# Designing a nanobody against a Cerasicoccus CRM domain-containing protein

The binder covers a patch of helix, strand and loop on a CRM domain-containing protein from Cerasicoccus, where hydrophobic side chains lie among charged and polar ones. Every structure and outcome here comes from a predictive model, and no binding was measured.

Target sequence: MLTSAEKKKLRGMAQRLPNHAHVGKLGLTDSLVAELELMLKRQQLVKVKFIVDRDAMKAVISDIEQRTTCECVGHVGKTAAFYRAKPKTEAEAK

Starting nanobody: QVQLVESGGGLVQVGGSLRLSCVVSGSIFGLAIVGWYRQAPGKRREMVADIDILDATTYAGSVKGRFTISRDNAKKTSYLQMNNVKPEDTGVYYCRLQHPGDYWGQGTQVTVSS

Predicted structure:
């Protein structure tokens, strides 16, 4: 779970990112979840544009967090940024 | 195109110290996970340390407490400080940058002599 200071740092980083995905009137489809999952495996911070009203946006943000095991670090207007820690493998000398 | 250049390798005595550098060009360095890996002859390449976008660090058990990874985002450079080196630390050290795709440097040789 991110601290407030960590969220502030991540929000600053997200401002310079392009929108990586869009949520439209169909909401959070299974194919969009799969797309987000792939992006979160490749990078720790992704930015999503929402083309829905603000009440729907809040519900979809919560749904994204649950289905991809990530954390929203904040939103500006109708964009939100999501963070997922990469799995930390204790590096093993094999 | 992303390019990674390691430097600072060489011969070091058991118990000594060495600092490796990895300079990155052509990427958004601060948004990437930077890692150091090593490979000894006849062994698989293994993770030594990494540092994520929040500066959280992870170390292999064999180097924990002896090695320190850091980065300087302004210089697009990662450092691996190697202290109290042991013969098993001998190998080629590679830096890795994970961004859409994976990027590796060419490696720098570290040889620990008794």
């Amino acid at each position: 779970m991110l601290t407030s200071a960590e969220k502030k740092k991540l929000r600053g980083m997200a401002q310079r990112l392009p929108n990586h995905a869009h949520v439209g009137k169909l909401g959070l489809t299974d194919s969009l979840v799969a797309e987000l999952e792939l992006m979160l495996k490749r990078q720790q911070l992704v930015k999503v544009k929402f083309i829905v009203d603000r009440d729907a946006m809040k519900a979809v943000i919560s749904d994204i967090e649950q289905r991809t095991t990530c954390e929203c670090v904040g939103h500006v207007g109708k964009t939100a940024a999501f963070y997922r820690a990469k799995p930390k493998t204790e590096a093993e000398a094999k | 195109q992303v390019q990674l250049v390691e430097s600072g390798g060489g011969l070091v005595q058991v118990g000594g110290s060495l600092r490796l550098s990895c300079v990155v060009s052509g990427s958004i360095f601060g948004l990437a996970i930077v890692g150091w890996y090593r490979q000894a002859p006849g062994k698989r390449r293994e993770m030594v340390a990494d540092i994520d976008i929040l500066d959280a660090t992870t170390y292999a058990g064999s180097v924990k407490g002896r090695f320190t990874i850091s980065r300087d985002n302004a210089k697009k450079t990662s450092y691996l400080q190697m202290n109290n080196v042991k013969p098993e630390d001998t190998g080629v050290y590679y830096c890795r940058l994970q961004h859409p795709g994976d990027y590796w440097g060419q490696g720098t040789q570290v040889t620990v002599s008794s």

Residues are numbered sequentially along each chain, without an antibody numbering scheme. Each step changes the current lead, initially the starting nanobody. Changed residues always belong to the binder, and the partners they contact belong to the target.

## CDR2 and its neighbours

Q: In CDR2, L54 rests against target E6, L10 and Y83, and D55 forms a salt bridge with K9. Do L54Y and D55S together reduce predicted binding?

A: Yes, greatly. The model finds no reliable placement for the variant. The tyrosine may be too bulky and the lost charge may matter, but this step cannot separate the two.

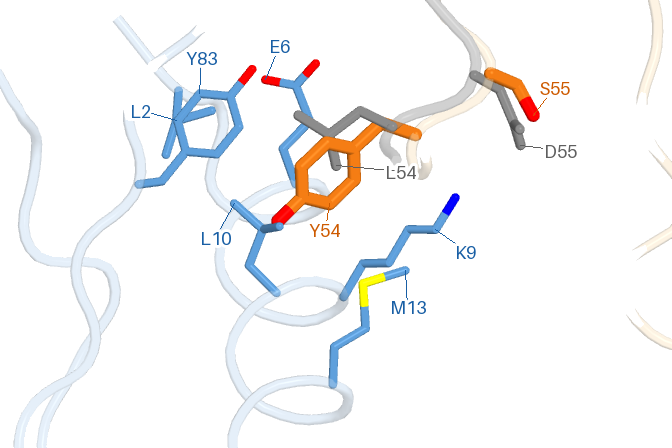
L54Y and D55S, laid onto the earlier pose near target E6, K9, L10 and Y83, with old side chains gray, new ones orange and target residues blue. Here and below, any dashes link polar atoms that lie close in one sampled model; the text follows the consensus of the predictions, so the two can differ.

Q: I53 in CDR2 sits against target L10, Q44 and Y83, and its backbone hydrogen-bonds to Q44. Would the I53M variant be expected to bind less well than the current lead?

A: Yes, far less well, and its position on the target becomes uncertain. Methionine is also hydrophobic, so the site probably depends on isoleucine's compact, branched shape.

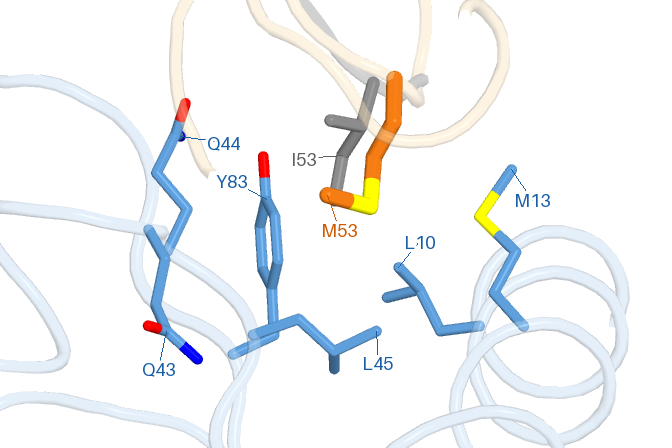
I53M beside target L10, M13, Q44 and Y83.

Q: In CDR2, D52 touches target Q44, A56 has no steady partner, and T58 grazes K88. How does a variant with D52E, A56R and T58S stack up on predicted binding?

A: Ahead, and it becomes the current lead. The pose shifts: E52 hydrogen-bonds to Q44 and touches K86, R56 forms a salt bridge with E6, and S58 brushes K86. Binder L54 gains K9, while I33 loses K86. The new polar pairings plausibly help, though no change is tested alone.

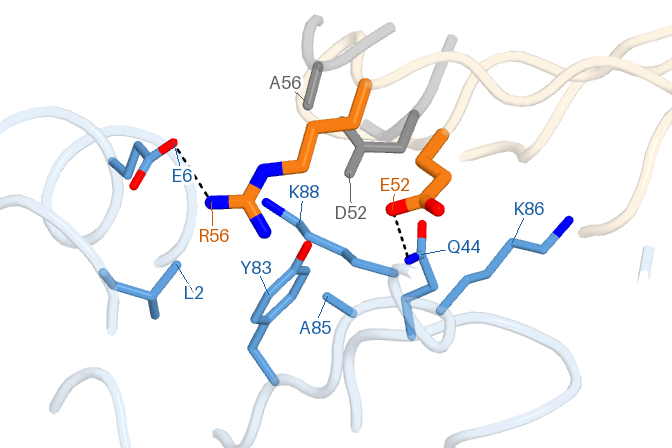
D52E and A56R with target E6, Q44, Y83 and K86.

Q: R56 now pairs with target E6, while Y59, also in CDR2, has no steady contact. Evaluate R56M with Y59R: is the predicted binder better, worse or equivalent?

A: Worse. M56 finds no lasting partner, and R59 only skims T89, A91 and E92. Binder E52 trades its K86 contact for a hydrogen bond to Y83. Losing the salt bridge is a likely cost, although Y59R may contribute.

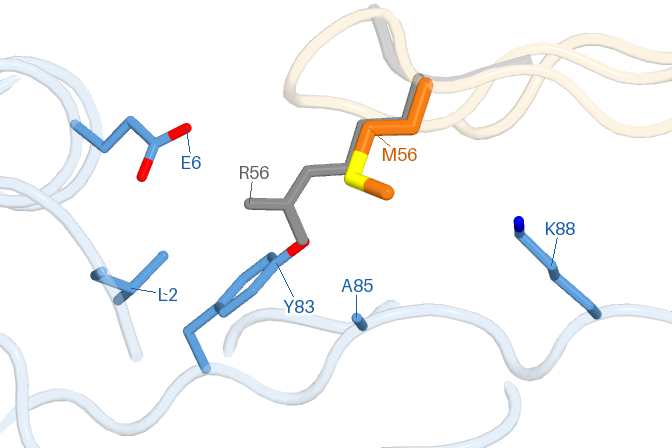
R56M near target L2, E6 and Y83.

## Across the three binding loops

Q: L31 in CDR1 touches target M13, and E52 hydrogen-bonds to Q44 and lies against K86. What impact do L31Y and E52D have on predicted binding strength?

A: It increases, and both changes are carried forward. In a shifted pose, Y31 covers M13 and L17 and hydrogen-bonds to the M13 backbone, while D52 keeps the glutamate's contacts. Binder I33 regains K86, I53 adds a backbone hydrogen bond to K9, and L54 leaves K9. Tyrosine's combination of ring and hydroxyl may suit this spot, but the credit belongs to the pair.

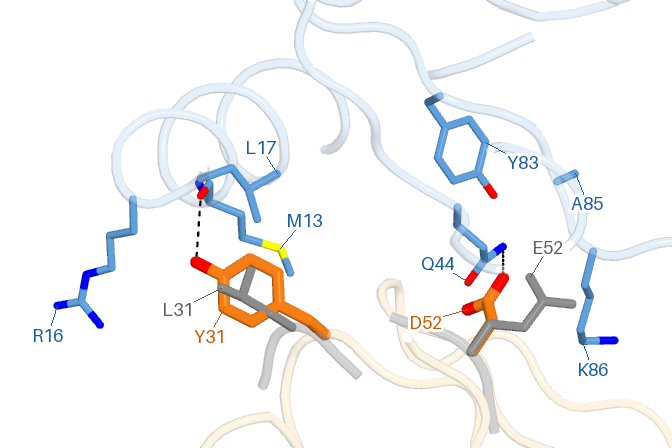
E52D and L31Y with target M13, L17, Q44 and K86.

Q: P100 in CDR3 makes only glancing contact with target R42 and Q43. Is the P100I variant predicted to bind less or more avidly than the current lead?

A: About equally, so proline stays. I100 settles against Q43, but extra hydrophobic bulk seems to earn little on this polar loop.

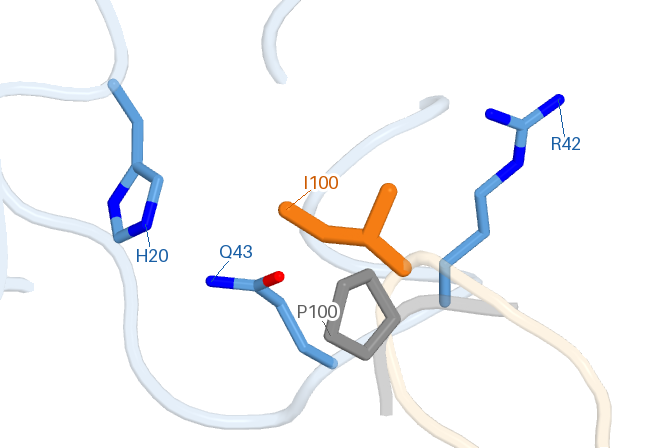
P100I near target R42 and Q43.

Q: Y31 holds target M13 and L17, D50 in CDR2 forms a salt bridge with K86, and Y59 just reaches E92. Do Y31T, D50F and Y59W reduce predicted binding?

A: Yes, sharply. T31 merely brushes R16, F50 touches K86 without a charge to pair with it, and W59 grazes T89. Both the tyrosine's grip and the salt bridge disappear, and either could account for much of the loss.

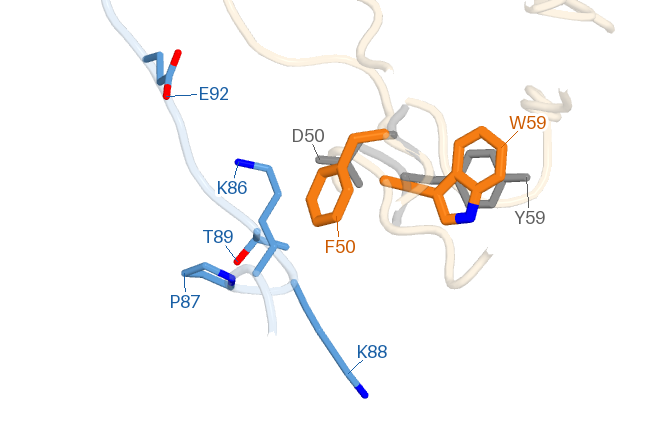
D50F and Y59W with target K86, T89 and E92.

Q: In the current lead, S58 hydrogen-bonds to target K86 and E92. Would the S58H variant bind less well in the model?

A: Yes, less well. H58 leans on K86 but makes neither bond. Binder Y31 and I53 also lose their hydrogen bonds to M13 and K9 respectively, and I53 loses touch with M13. The larger ring probably disturbs the fit well beyond its own site.

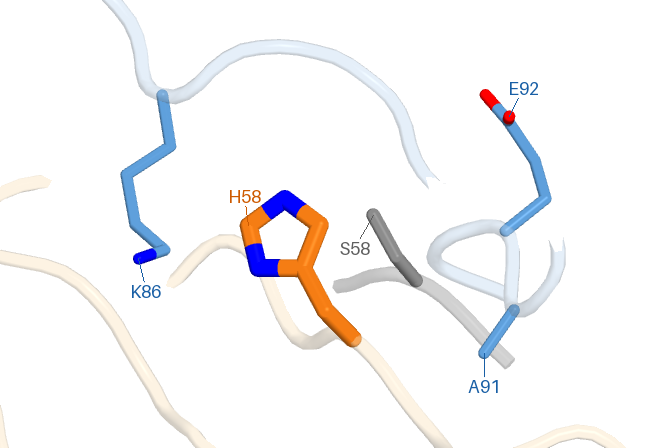
S58H beside target K86, A91 and E92.

Q: I53 now contacts target L10, M13, Q44 and Y83, with backbone hydrogen bonds to K9 and Q44. How does I53Y compare with the current lead on predicted binding?

A: It falls behind. Y53 keeps K9, L10 and M13 and reaches L45 and the Q43 backbone, but gives up Q44 and Y83. The pose shifts, and binder Y31 trades L17 and its M13 hydrogen bond for R16. As with methionine, a longer side chain appears to fit poorly.

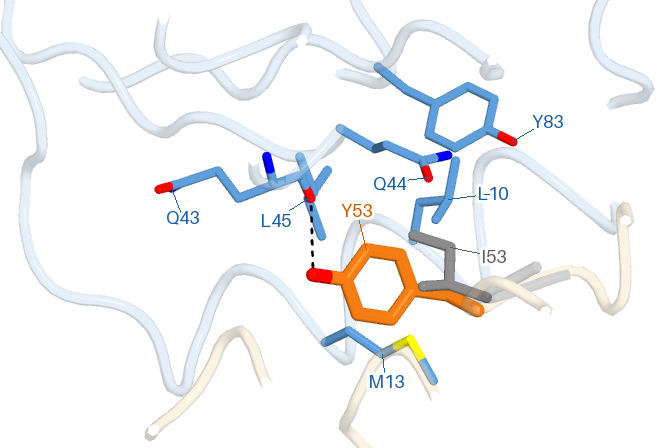
I53Y among target L10, M13, Q43, Q44, L45 and Y83.

Q: G30 in CDR1 scarcely reaches target M13. Does the model make G30M a better, worse or equivalent binder?

A: A better one, and it becomes the current lead. M30 lies against M13, probably burying hydrophobic surface that glycine, with no side chain, leaves exposed.

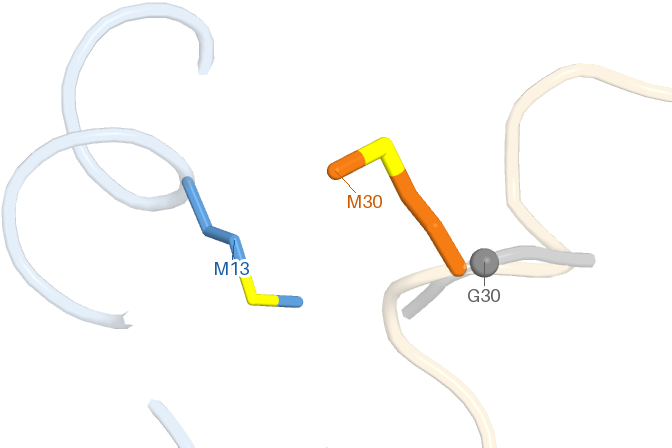
G30M next to target M13.

Q: P100 still only skims target R42 and Q43. What is the impact of P100A on computed binding strength?

A: It increases, and alanine is kept. A100 forms a backbone-to-backbone hydrogen bond with R42. Alanine has the amide hydrogen that proline lacks. So does isoleucine, which brings no gain, so small size probably matters too.

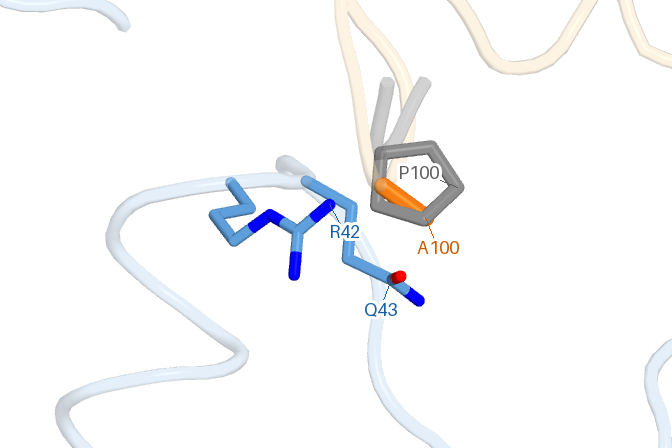
P100A near target R42 and Q43.

Q: H99 in CDR3 rests on target Q43. Is the H99N variant expected to bind less or more avidly than the current lead?

A: Far less avidly. N99 lies against K41 and R42 instead, and binder Y31 picks up Q43, Q44 and L45. Binder M30 loses M13, and I53 loses its bond to K9. The histidine ring may help hold the loops in register.

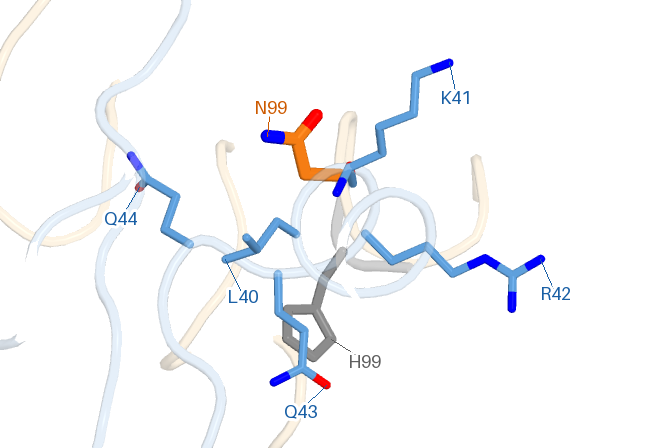
H99N, with the old binder laid onto the new pose, near target K41, R42 and Q43.

## CDR2 and the adjoining CDR1 contact

Q: L54 sits against target E6, L10 and Y83. Does L54F reduce predicted binding?

A: Yes, severely. F54 keeps those partners and adds L2 and K9, but its binder neighbours suffer: D52 loses its hydrogen bond to Q44, I53 loses Y83, and D55 loses its salt bridge with K9. An aromatic ring seems to crowd this site, which also fits the earlier variant containing L54Y.

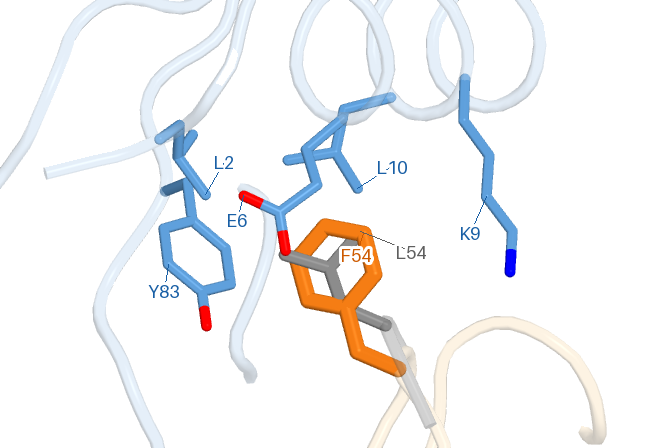
L54F among target L2, E6, K9, L10 and Y83.

Q: S58 hydrogen-bonds to target K86 and E92 and lies against the latter. Would the S58D variant be predicted to bind less well than the current lead?

A: No, about as well, and serine stays. D58 forms salt bridges with K86 and K88 but leaves E92. One set of polar interactions apparently compensates for the other.

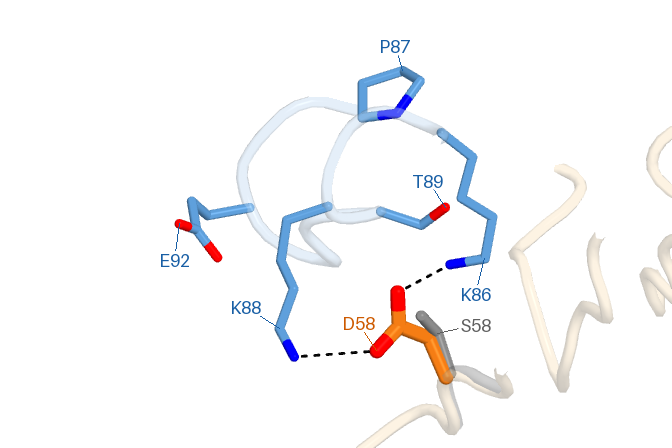
S58D with target K86, K88 and E92.

Q: Y31 engages target M13 and L17, R56 pairs with E6 and hydrogen-bonds to Y83, and S58 links K86 and E92. Where do Y31L, R56S and S58T together leave predicted binding?

A: Behind the current lead. L31 keeps M13 and L17 without the hydrogen bond, S56 has no steady partner, and T58 touches A91 instead. Binder M30 gains R16, but framework M47 loses T89, D52 loses K86, and I53 loses its bond to K9. The missing polar links probably explain the drop, though their shares are unknown.

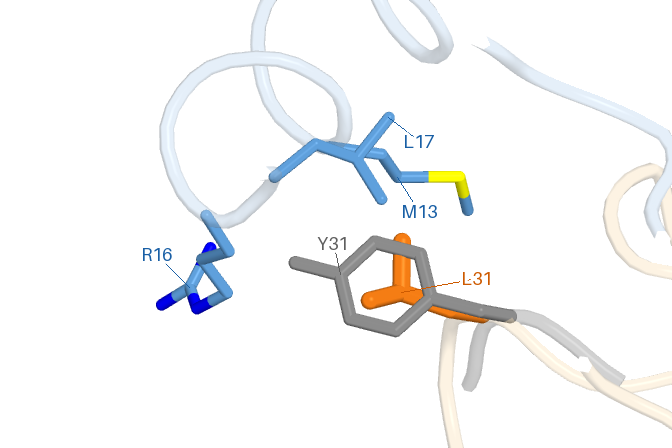
Y31L near target M13, R16 and L17.

Q: R56 forms a salt bridge with target E6 and a hydrogen bond to Y83. Evaluate R56K: better, worse or equivalent in predicted binding?

A: Equivalent, so arginine stays. K56 preserves the salt bridge without the Y83 bond, suggesting that positive charge is what counts here.

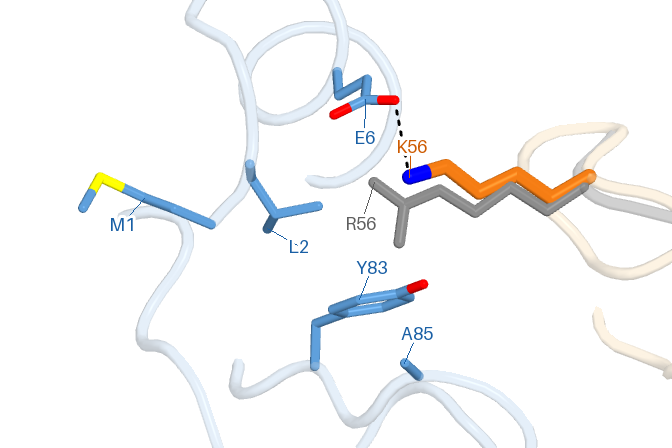
R56K with target E6 and Y83.

## What the target asks of a binder

The best design carries G30M, L31Y, A56R, T58S and P100A, with position 52 back at aspartate. It is predicted to bind far better than the starting nanobody, with a confidently modelled interface.

Final nanobody: QVQLVESGGGLVQVGGSLRLSCVVSGSIFMYAIVGWYRQAPGKRREMVADIDILDRTSYAGSVKGRFTISRDNAKKTSYLQMNNVKPEDTGVYYCRLQHAGDYWGQGTQVTVSS

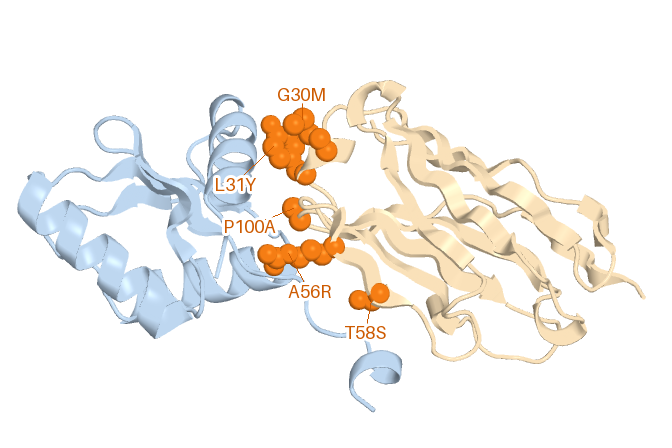
The final complex, with the target pale blue, the binder pale orange and side chains that differ from the start as orange spheres.

The predictions favor a snug aliphatic centre, with binder I53 and L54 against target L10 and Y83. Beside it, they favor methionine at 30 and tyrosine at 31 covering target M13, with the tyrosine also reaching L17.

Around this centre, the favored designs match the target's polar groups. Binder D50 pairs with K86, D55 with K9, and arginine or lysine at 56 with E6. D52 hydrogen-bonds to Q44, and serine or aspartate at 58 engages K86. The evidence for 31, 50, 52 and 55 comes only from combined changes. In CDR3, the model prefers histidine at 99 against target Q43 and a small alanine at 100, whose backbone meets R42.

The predictions argue against methionine or tyrosine at 53, aromatic rings at 54, histidine at 58, asparagine at 99, and combinations that remove salt bridges. Added contacts appear to help only when the surrounding ones survive.